The target is the LTD domain of the intermediate filament protein ifp-1 from Caenorhabditis elegans.

Target sequence: NFQRFTRWYKGRVKISDVTADFVQLVNRSSKKSADVGGFKLIHEFGNKSVYVDLPVGLILAPKDSLKIYARGATHERGAVIAEIDFFDTTIHTNTSIRNTNNEVKSWFVYTS

Starting antibody Fv, VH and VL: VH: EVQLVQSGAEVKKPGSSVKVSCKASGGSFSNYVISWVRQAPGQGLEWMGAIDPVSGFTNYAQKFQGRVTITADESTSTAYMELSSLRSEDTAVYYCARLEPDEDYFAYWGQGTLVTVSS VL: NFMLTQPHSVSESPGKTVTISCTRSSGSIDDYFVQWYQQRPGSAPTTVIYEDDDRPSGVPDRFSGSIDSSSNSASLTISGLKTEDEADYYCQSVAGTDNSDVFGGGTKLTVL

The two are predicted to dock like this:
């Protein structure tokens, strides 16, 4: 049972998709690069949470995207990897990205 | 074409409550956050809070926390804002507005509902 | 949380250009999109700029938005002023700490 929710997207960087294999971020700005270095991805499901710190120097050009992969997914060398075999998309989940000041930039929710 | 149609004007006494409705037509209701914004006479816009109709998640401005309740009914495509313990300074036009998830702005606004609080 | 400060009023002659500023008091203007709304007397607001510098369909290209990182501000620029542009203008952005929307105090534009 899958139900996608458009979340409270307020920042220039948005979570555009959450799949079992990856979380995708997109820079919605048409003109400005977004420095996402040090941002924290949080994937909450059931009573569990998975945290991913994005590496320093990670820049999204205007309209560019980035995938943060689950450990079990196929990925290229140097990819940002979460410490979970696969992201959970089968139950109620809340995935968020937060800046270095812990301010929410985007979130993406599955509900049933 | 999307339209947001609000309930009619109300006159209320201090200490009472008001519940304003906002019916969406011409589009999917459940995919969009509905916000409530008020405007006192001669004043600017003031955000009160919002709801995601599918999840039921709400977010309220600190100023209204404890007095405002925002709800939604997917079956009727209607959002509601209830403001309790009314004071004369709550006299305002109350708007609902729909947040566009892919473009991050309030593309559609209701016509506004005047709530007058007087004894 | 923070304030968005706009001049109370601006005025300019038809055919000229006006710029309305919107300064963010705390947090970075670069972190969250800025929107601009036009409100004519007796009417609900309408959007003239979203995501810093994009125009909804039907908004003339003489309306433009910009971000100045150094002054922590956004600007709405209206060129080729017409008497129909006479209205109140509000900027809007987000408090990242609780994901709340914040409007500027509004600017009355008079076209003389």
């Amino acid at each position: 049972n899958f139900q996608r929710f458009t979340r409270w997207y307020k920042g220039r960087v948005k979570i555009s998709d959450v799949t079992a294999d990856f979380v995708q971020l997109v820079n919605r700005s048409s003109k400005k690069s977004a420095d996402v270095g040090g941002f924290k991805l949080i994937h909450e499901f059931g009573n569990k949470s998975v945290y991913v710190d994005l590496p320093v120097g990670l820049i999204l050009a205007p309209k560019d995207s980035l995938k943060i992969y689950a450990r079990g997914a196929t990925h290229e060398r140097g990819a940002v990897i979460a410490e979970i075999d696969f992201f959970d998309t089968t139950i109620h989940t809340n995935t968020s990205i937060r800046n270095t000041n812990n301010e929410v930039k985007s979130w993406f929710v599955y509900t049933s | 074409e999307v339209q947001l149609v609000q309930s009619g004007a109300e006159v209320k006494k201090p200490g009472s409550s008001v519940k304003v409705s906002c019916k969406a037509s011409g589009g999917s209701f459940s995919n969009y956050v509905i916000s409530w914004v008020r405007q006192a006479p001669g004043q600017g816009l003031e955000w009160m809070g919002a709801i995601d109709p599918v999840s039921g998640f709400t977010n309220y401005a600190q100023k209204f926390q404890g007095r405002v309740t925002i709800t939604a009914d997917e079956s009727t495509s209607t959002a509601y804002m209830e403001l309790s313990s009314l004071r004369s300074e709550d006299t305002a036009v109350y708007y609902c507005a729909r947040l566009e998830p892919d473009e991050d702005y309030f593309a559609y606004w209701g016509q506004g509902t005047l709530v007058t609080v007087s004894s | 949380n923070f304030m968005l400060t706009q001049p109370h009023s601006v005025s300019e002659s038809p055919g000229k250009t006006v710029t309305i500023s919107c300064t963010r008091s705390s947090g970075s203007i670069d972190d969250y999109f800025v929107q601009w709304y036009q409100q004519r007397p007796g009417s609900a607001p309408t959007t003239v700029i979203y995501e810093d510098d994009d125009r909804p369909s039907g908004v003339p290209d003489r309306f433009s938005g910009s971000i100045d990182s150094s002054s922590n501000s956004a600007s709405l620029t209206i060129s080729g002023l017409k008497t129909e542009d006479e209205a109140d203008y509000y900027c809007q952005s987000v408090a990242g700490t609780d994901n709340s929307d914040v409007f500027g105090g509004g600017t009355k534009l008079t076209v003389l």

Nothing here rests on measurement: every structure and every effect on binding is a prediction.

Our first trial makes the swaps VH D52F/V54I/D104F and VL D30Q, and it is predicted to impair binding. We number sequentially along each chain, and residues without VH or VL belong to the target. Beforehand, VH Asp52, VH Val54 and VH Asp104 rest against Phe5, Gln3 and Tyr9 respectively, while VL Asp30 forms a salt bridge with Lys32. The variant cannot be placed reliably, so we cannot say which swap is responsible.

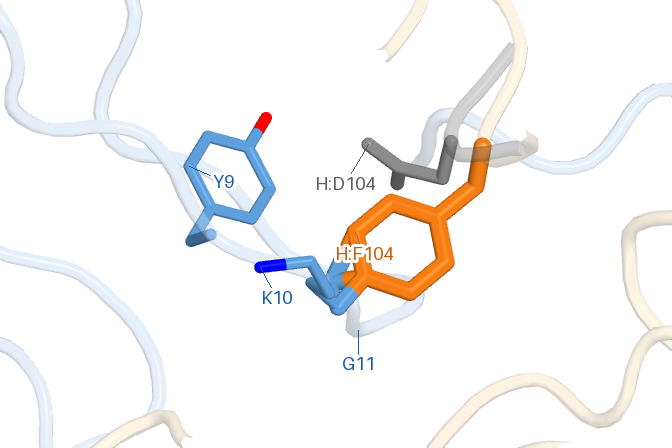
VH D104F near target Tyr9 and Lys10, with the old side chain in gray overlaid on the new pose, the new one in orange and target residues in blue. In every panel, a dashed line is a polar contact in that particular model; the discussion ignores those that don't recur across predictions.

Trial 2 tries VH E103S with VL D52Q, and the pair is predicted to be tolerated, without a gain. Either side chain at VH 103 only grazes Arg28. Neutral VL Gln52 gives up the aspartate's salt bridge to Arg12, but the pose shifts and CDR-H2 finds new contacts with Phe5 and Trp8, which may compensate. We keep the starting design.

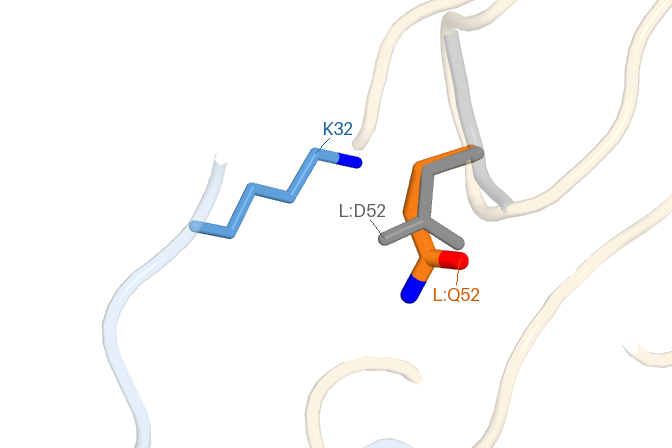
VL D52Q beside target Lys32, with the old binder overlaid on the new pose.

In trial 3, VH D52I/V54I gives a large predicted gain. VH Ile52 keeps the contact with Phe5 and adds Trp8, while VH 54 moves from Gln3 to Thr111. A hydrophobic side chain plausibly suits those aromatic rings better than a carboxylate, which is costly to shield from water, although we cannot separate the two swaps. This becomes the best design so far.

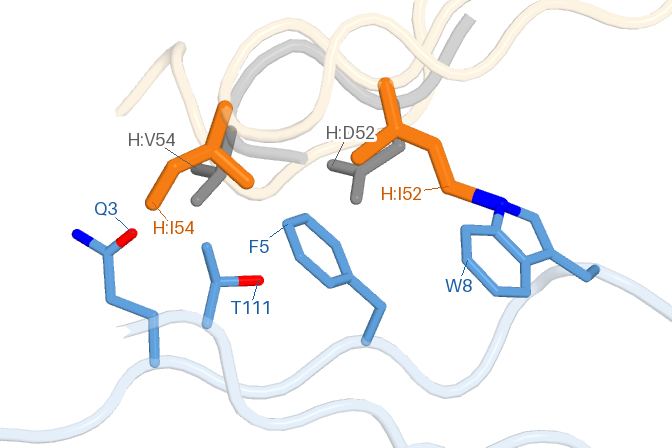
VH D52I/V54I with target Gln3, Phe5, Trp8 and Thr111.

Trial 4 brings in VH N31D/I54T/L99R/P101E and ranks far lower. Previously, VH Asn31 meets Gln3, VH Ile54 meets Thr111, and the other two hardly reach the target. No dependable pose emerges afterwards. An arginine near Arg7 and Lys10 could be repelled, but that is conjecture.

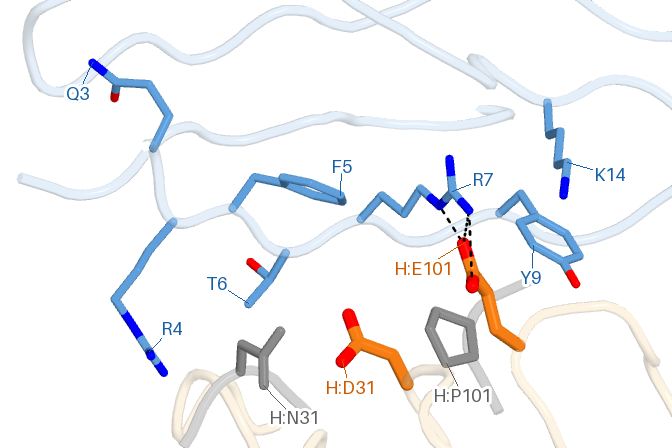
VH N31D/P101E with target Gln3 through Arg7, Tyr9 and Lys14.

With VL D53L/Q92H, trial 5 is predicted to bind worse. VL Asp53 offers a hydrogen bond to Ser30 and a salt bridge to Lys31, whereas leucine merely lies against that lysine. VL His92 makes fuller contact with Lys10 than glutamine does. The lost polar bonds are a likely cost, though neither swap is tested alone.

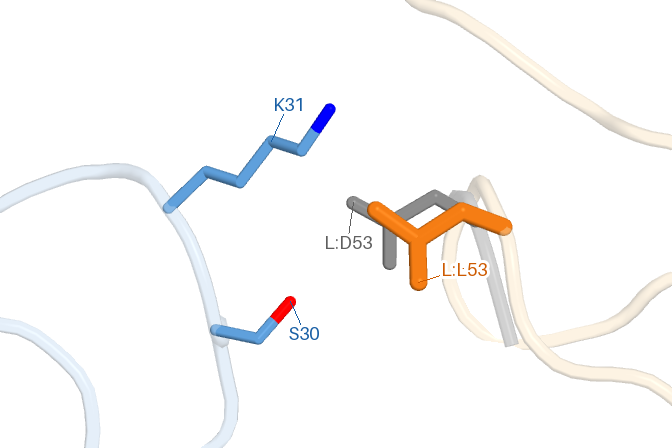
VL D53L beside target Ser30 and Lys31.

Trial 6, VH D102E/F106Y, probably ranks lower. The longer acid at VH 102 trades a backbone hydrogen bond with Arg28 for one with Lys14 and pairs with Arg7. The new hydroxyl of VH Tyr106 bonds to Lys10. Meanwhile, VL loses contacts with Lys10, Arg12 and Arg28, perhaps outweighing these additions.

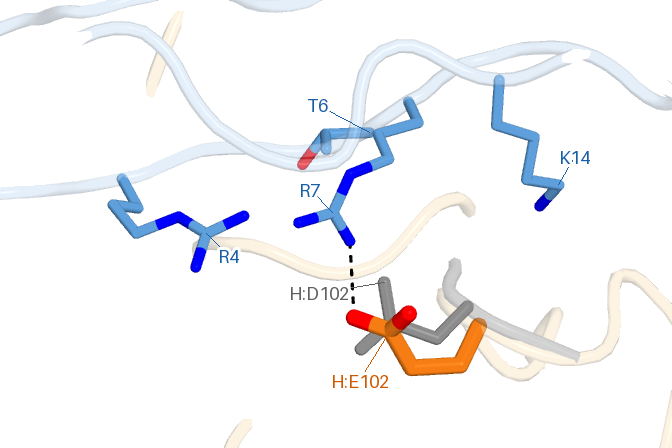
VH D102E among target Arg4, Thr6, Arg7 and Lys14.

For trial 7 we have VH F57I and VL N99M, a predicted loss. The ring of VH Phe57 sits against Trp8 and Trp107, while isoleucine only brushes Trp8 and Val109. VL 99 also leaves Trp8, as methionine contacts Tyr9, Lys10 and Trp107. Poorer coverage of Trp8 may be the problem.

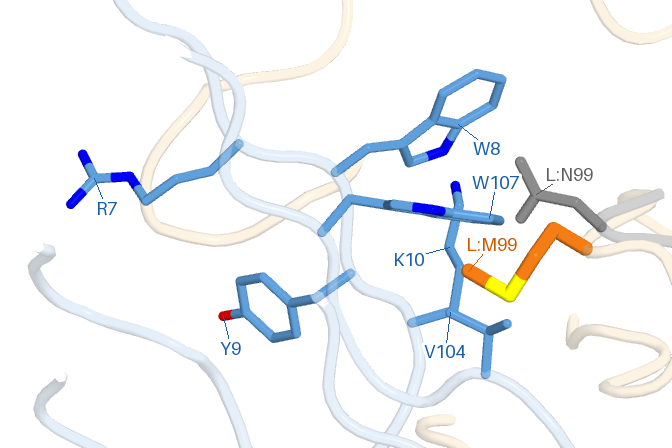
VL N99M with target Trp8, Tyr9, Lys10 and Trp107.

Trial 8 combines VH D104Y with VL I29E and is predicted to improve binding. Tyrosine surrenders a salt bridge to Lys14, which VH Asp102 takes over, and both nestles against and hydrogen bonds to Tyr9 and Lys10. VL Glu29 retains the backbone hydrogen bond to Arg12 and adds negative charge near a basic surface. Either swap could be helping, and both go forward.

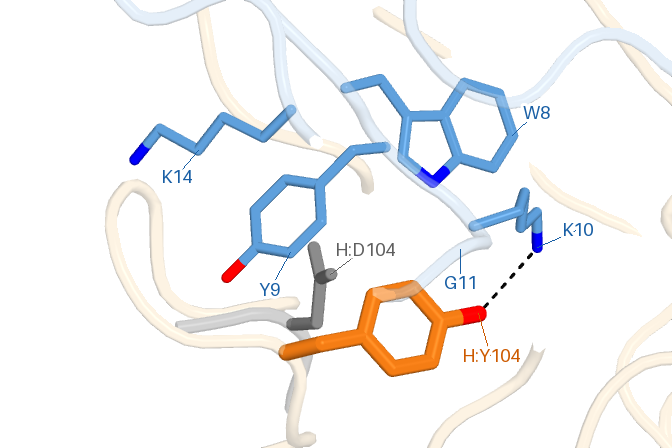
VH D104Y with target Trp8, Tyr9, Lys10 and Lys14.

VH L99E/E103S, in trial 9, leaves predicted binding about the same. VH Leu99 lies against Trp8, whereas glutamate contacts Arg7 and forms a salt bridge with Lys10. VH 103, scarcely engaged before, gains a backbone hydrogen bond to Arg7. The new polar bonds may simply balance lost packing, and neither swap is kept.

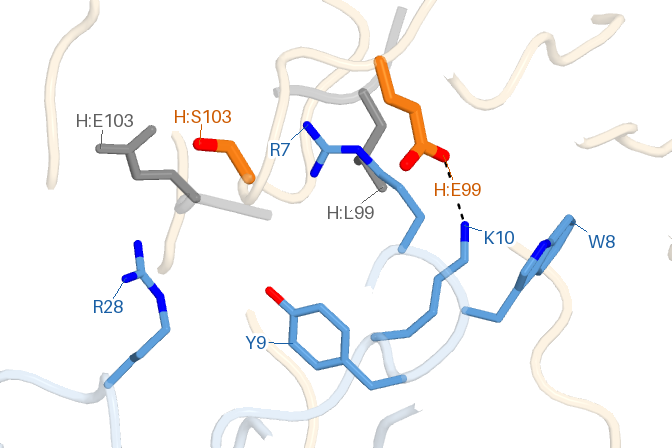
VH L99E/E103S near target Arg7, Trp8, Lys10 and Arg28.

Trial 10 pairs VH Y104Q with VL D52R and is predicted to be very damaging. It removes the ring that meets Tyr9 and Lys10, and puts a positive charge where an aspartate pairs with Arg12. Repulsion is a reasonable suspicion, but there is no trustworthy pose to check it against.

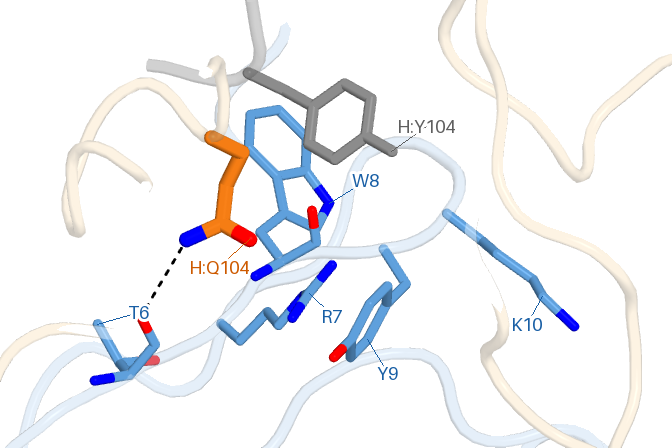
VH Y104Q beside target Thr6 through Lys10.

In trial 11, VH S55I/L99E/E103S/Y104D ranks about level with the best design so far. Where VH Ser55 has no stable contact, isoleucine reaches Trp107, Val109 and Thr111. VH Glu99 pairs with Arg7 and Lys10, and VH Ser103 stays peripheral. However, the pose shifts, and VH Asp104 bonds to Trp8 in place of the tyrosine's bonds to Tyr9 and Lys10. The changes appear to cancel, and none is retained.

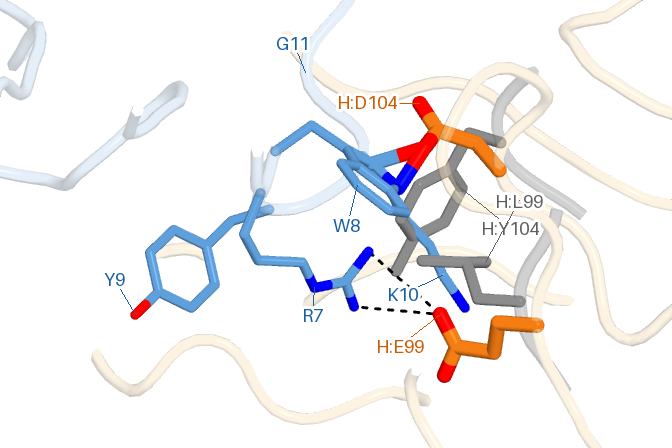
VH L99E/Y104D with target Arg7 through Gly11.

Trial 12 makes VH N31D/S55L/Y104P and VL D101E, and the result is a predicted loss. VH Asp31 keeps its backbone bond to Thr6, and VH Leu55 gains packing on Thr6, Trp107 and Val109. But proline, lacking a backbone NH and a hydroxyl, keeps none of the tyrosine's hydrogen bonds. VL Glu101 also loses the salt bridge to Lys10, suggesting that length matters there as well as charge.

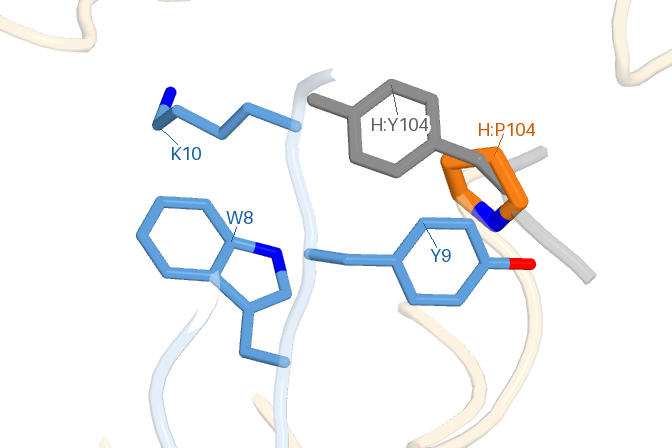
VH Y104P beside target Trp8, Tyr9 and Lys10.

Trial 13, VH V33A/P101G/Y104E with VL N99V, is predicted to bind worse. The smaller VH Ala33 lets go of Trp8, and VH Gly101 makes no lasting contact. VH Glu104 forms a salt bridge with Lys10, but VL Val99 loses the asparagine's hydrogen bonds to Lys10 and Val104. Those losses, and possibly a floppier loop, may outweigh the new charge pair.

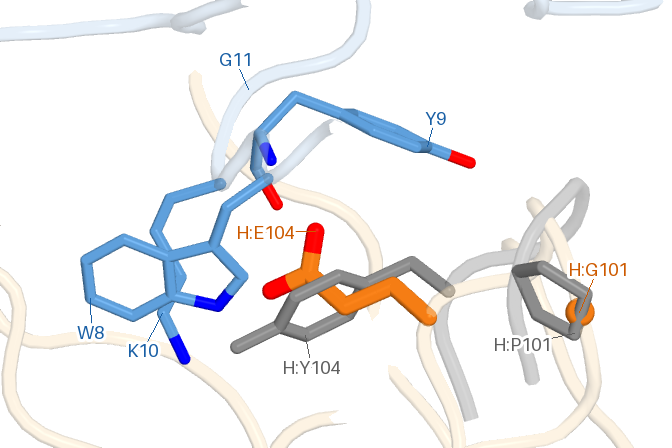
VH P101G/Y104E with target Trp8 through Gly11.

For VL Y32R/D52Y in trial 14, the predicted loss is large. VL Tyr32 lies across Lys10, Gly11 and Lys105 and hydrogen bonds to Arg12, Glu103 and Lys105. Arginine pairs with the target's Glu103 but brings positive charge close to Lys10. VL Tyr52, meanwhile, cannot replace the salt bridge to Arg12. Both swaps seem poorly matched to this basic patch.

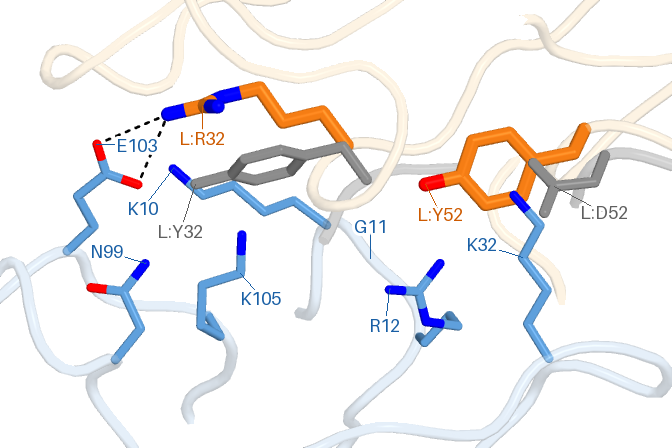
VL Y32R/D52Y among target Lys10, Arg12, Glu103 and Lys105.

Trial 15 tests VH V33A/E103S/Y104D with VL N99D and probably ranks lower. This time VH Ala33 still reaches Trp8, and VH Ser103 remains marginal. VH Asp104 pairs with Lys14 but loses the tyrosine's hydrogen bonds, while VL Asp99 contacts Tyr9 instead of bonding to Lys10 and Val104. A thinner network around Lys10 could explain the result.

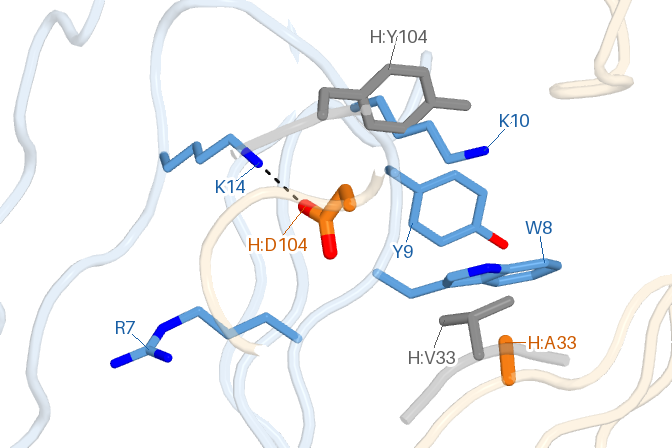
VH V33A/Y104D near target Trp8, Tyr9, Lys10 and Lys14.

In trial 16, VH S55I/Y104D is predicted to make little difference. VH Ile55 adds contacts with Trp107 and Thr111. VH Asp104 stays against Tyr9 and exchanges the tyrosine's hydrogen bonds for a salt bridge to Lys14. It looks like an even trade, and the trial 8 design stays.

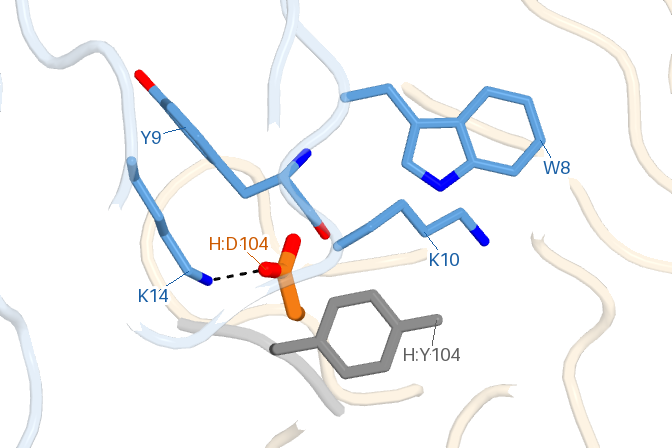
VH Y104D with target Trp8, Tyr9, Lys10 and Lys14.

Trial 17 joins VH S55I/E103S/Y104D to VL A95N and is predicted to be advantageous. VH Asp104 again meets Tyr9 and Lys14, but VH Ile55 and VH Ser103 only skim the target, and VL 95 has no consistent contact before or after. Comparison with trial 16 points to VH E103S, VL A95N or both, although their own contacts do not explain the gain. The effect may be indirect, since VL Asp30 gains a backbone bond to Lys32 and VL Phe33 reaches Lys14. All four swaps go forward.

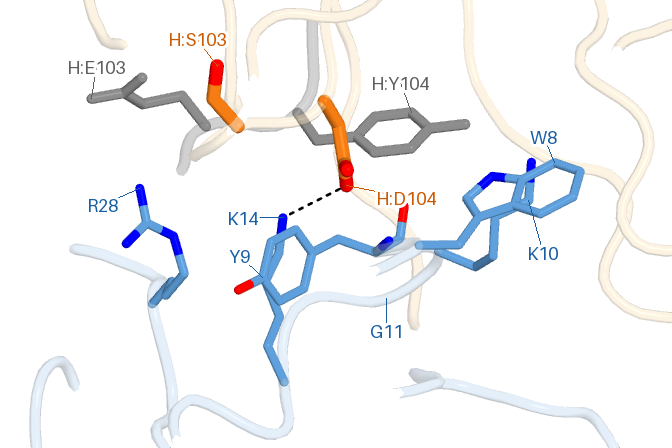
VH E103S/Y104D near target Tyr9, Lys10, Lys14 and Arg28.

VH V33A with VL D54K, our trial 18, ranks about the same. Alanine draws back from Trp8, while VL 54, previously unengaged, hydrogen bonds to the backbone of Arg28. These may offset each other, so added positive charge is not always penalized. Neither swap is kept.

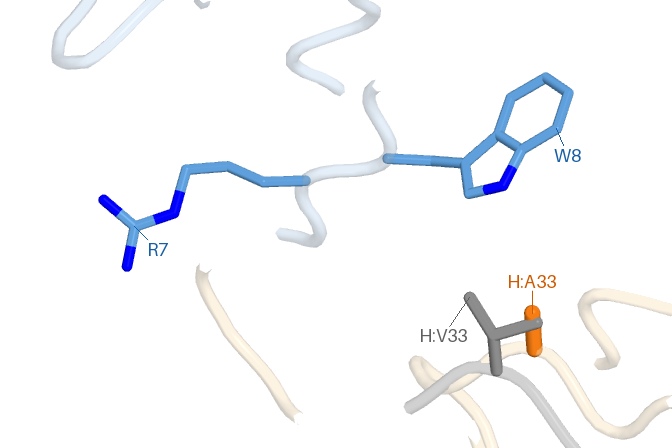
VH V33A beside target Arg7 and Trp8.

Trial 19 makes VH P101G and VL N99M and is predicted to impair binding. Glycine gains a backbone hydrogen bond to Tyr9, which proline only grazes. Methionine spreads over Trp8, Lys10 and Val104 but loses the asparagine's backbone bond to Lys10. The salt bridges from VH Asp104 to Lys14 and VL Asp30 to Arg12 also disappear, suggesting that the loops settle less favorably.

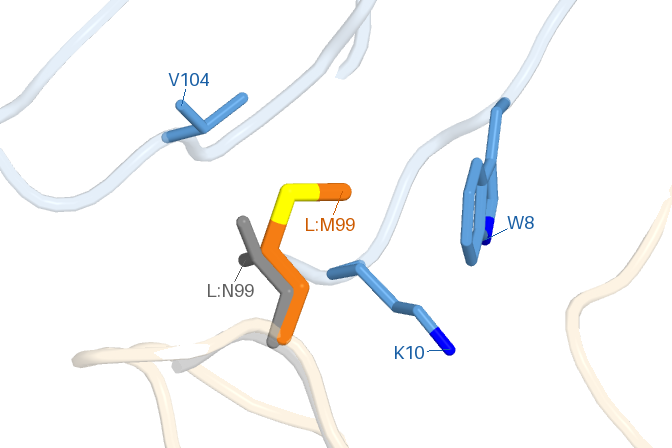
VL N99M with target Trp8, Lys10 and Val104.

The best design overall comes from trial 17 and is predicted to bind far better than the start. It carries VH D52I/V54I/S55I/E103S and VL I29E/A95N, with VH 104 back at aspartate.

Its sequence is: VH: EVQLVQSGAEVKKPGSSVKVSCKASGGSFSNYVISWVRQAPGQGLEWMGAIIPIIGFTNYAQKFQGRVTITADESTSTAYMELSSLRSEDTAVYYCARLEPDSDYFAYWGQGTLVTVSS VL: NFMLTQPHSVSESPGKTVTISCTRSSGSEDDYFVQWYQQRPGSAPTTVIYEDDDRPSGVPDRFSGSIDSSSNSASLTISGLKTEDEADYYCQSVNGTDNSDVFGGGTKLTVL

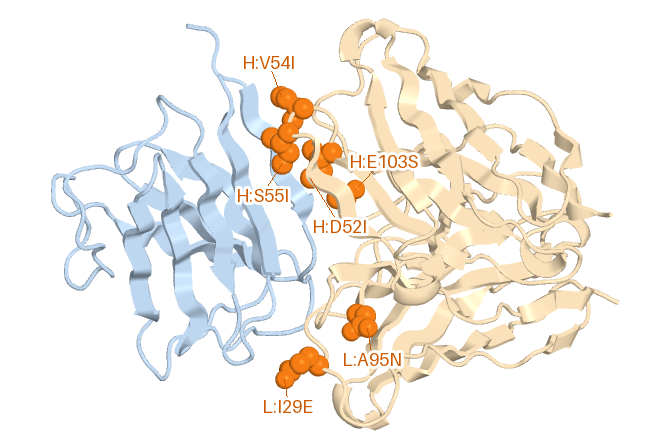
The whole final complex, with the target pale blue, the binder pale orange and side chains that differ from the start as orange spheres.

So what does this target want? The predictions favor hydrophobic side chains along its strand from Arg4 to Trp8. Isoleucines at VH 52 and 54 together give the largest predicted gain, and aromatic VH Phe57 spans Trp8 and Trp107.

Over the basic surface, they favor well-placed acids: VL Asp30 and VL Asp52 at Arg12, VL Asp53 at Lys31, VL Asp101 at Lys10, and VL Glu51 at Lys14 and Arg28. Among these, VL Tyr32 and VL Phe33 lay their rings across the loop around Gly11, and VL Asn99 hydrogen bonds to Lys10. VH 104 can be tyrosine or aspartate, depending on the accompanying swaps.

They disfavor arginine at VL 32 or 52, leucine at VL 53, glycine at VH 101 and every replacement tried for VL Asn99, though each warning comes from swaps made in combination. In these models, extra packing is seldom worth a broken salt bridge or hydrogen bond to the target's lysines and arginines.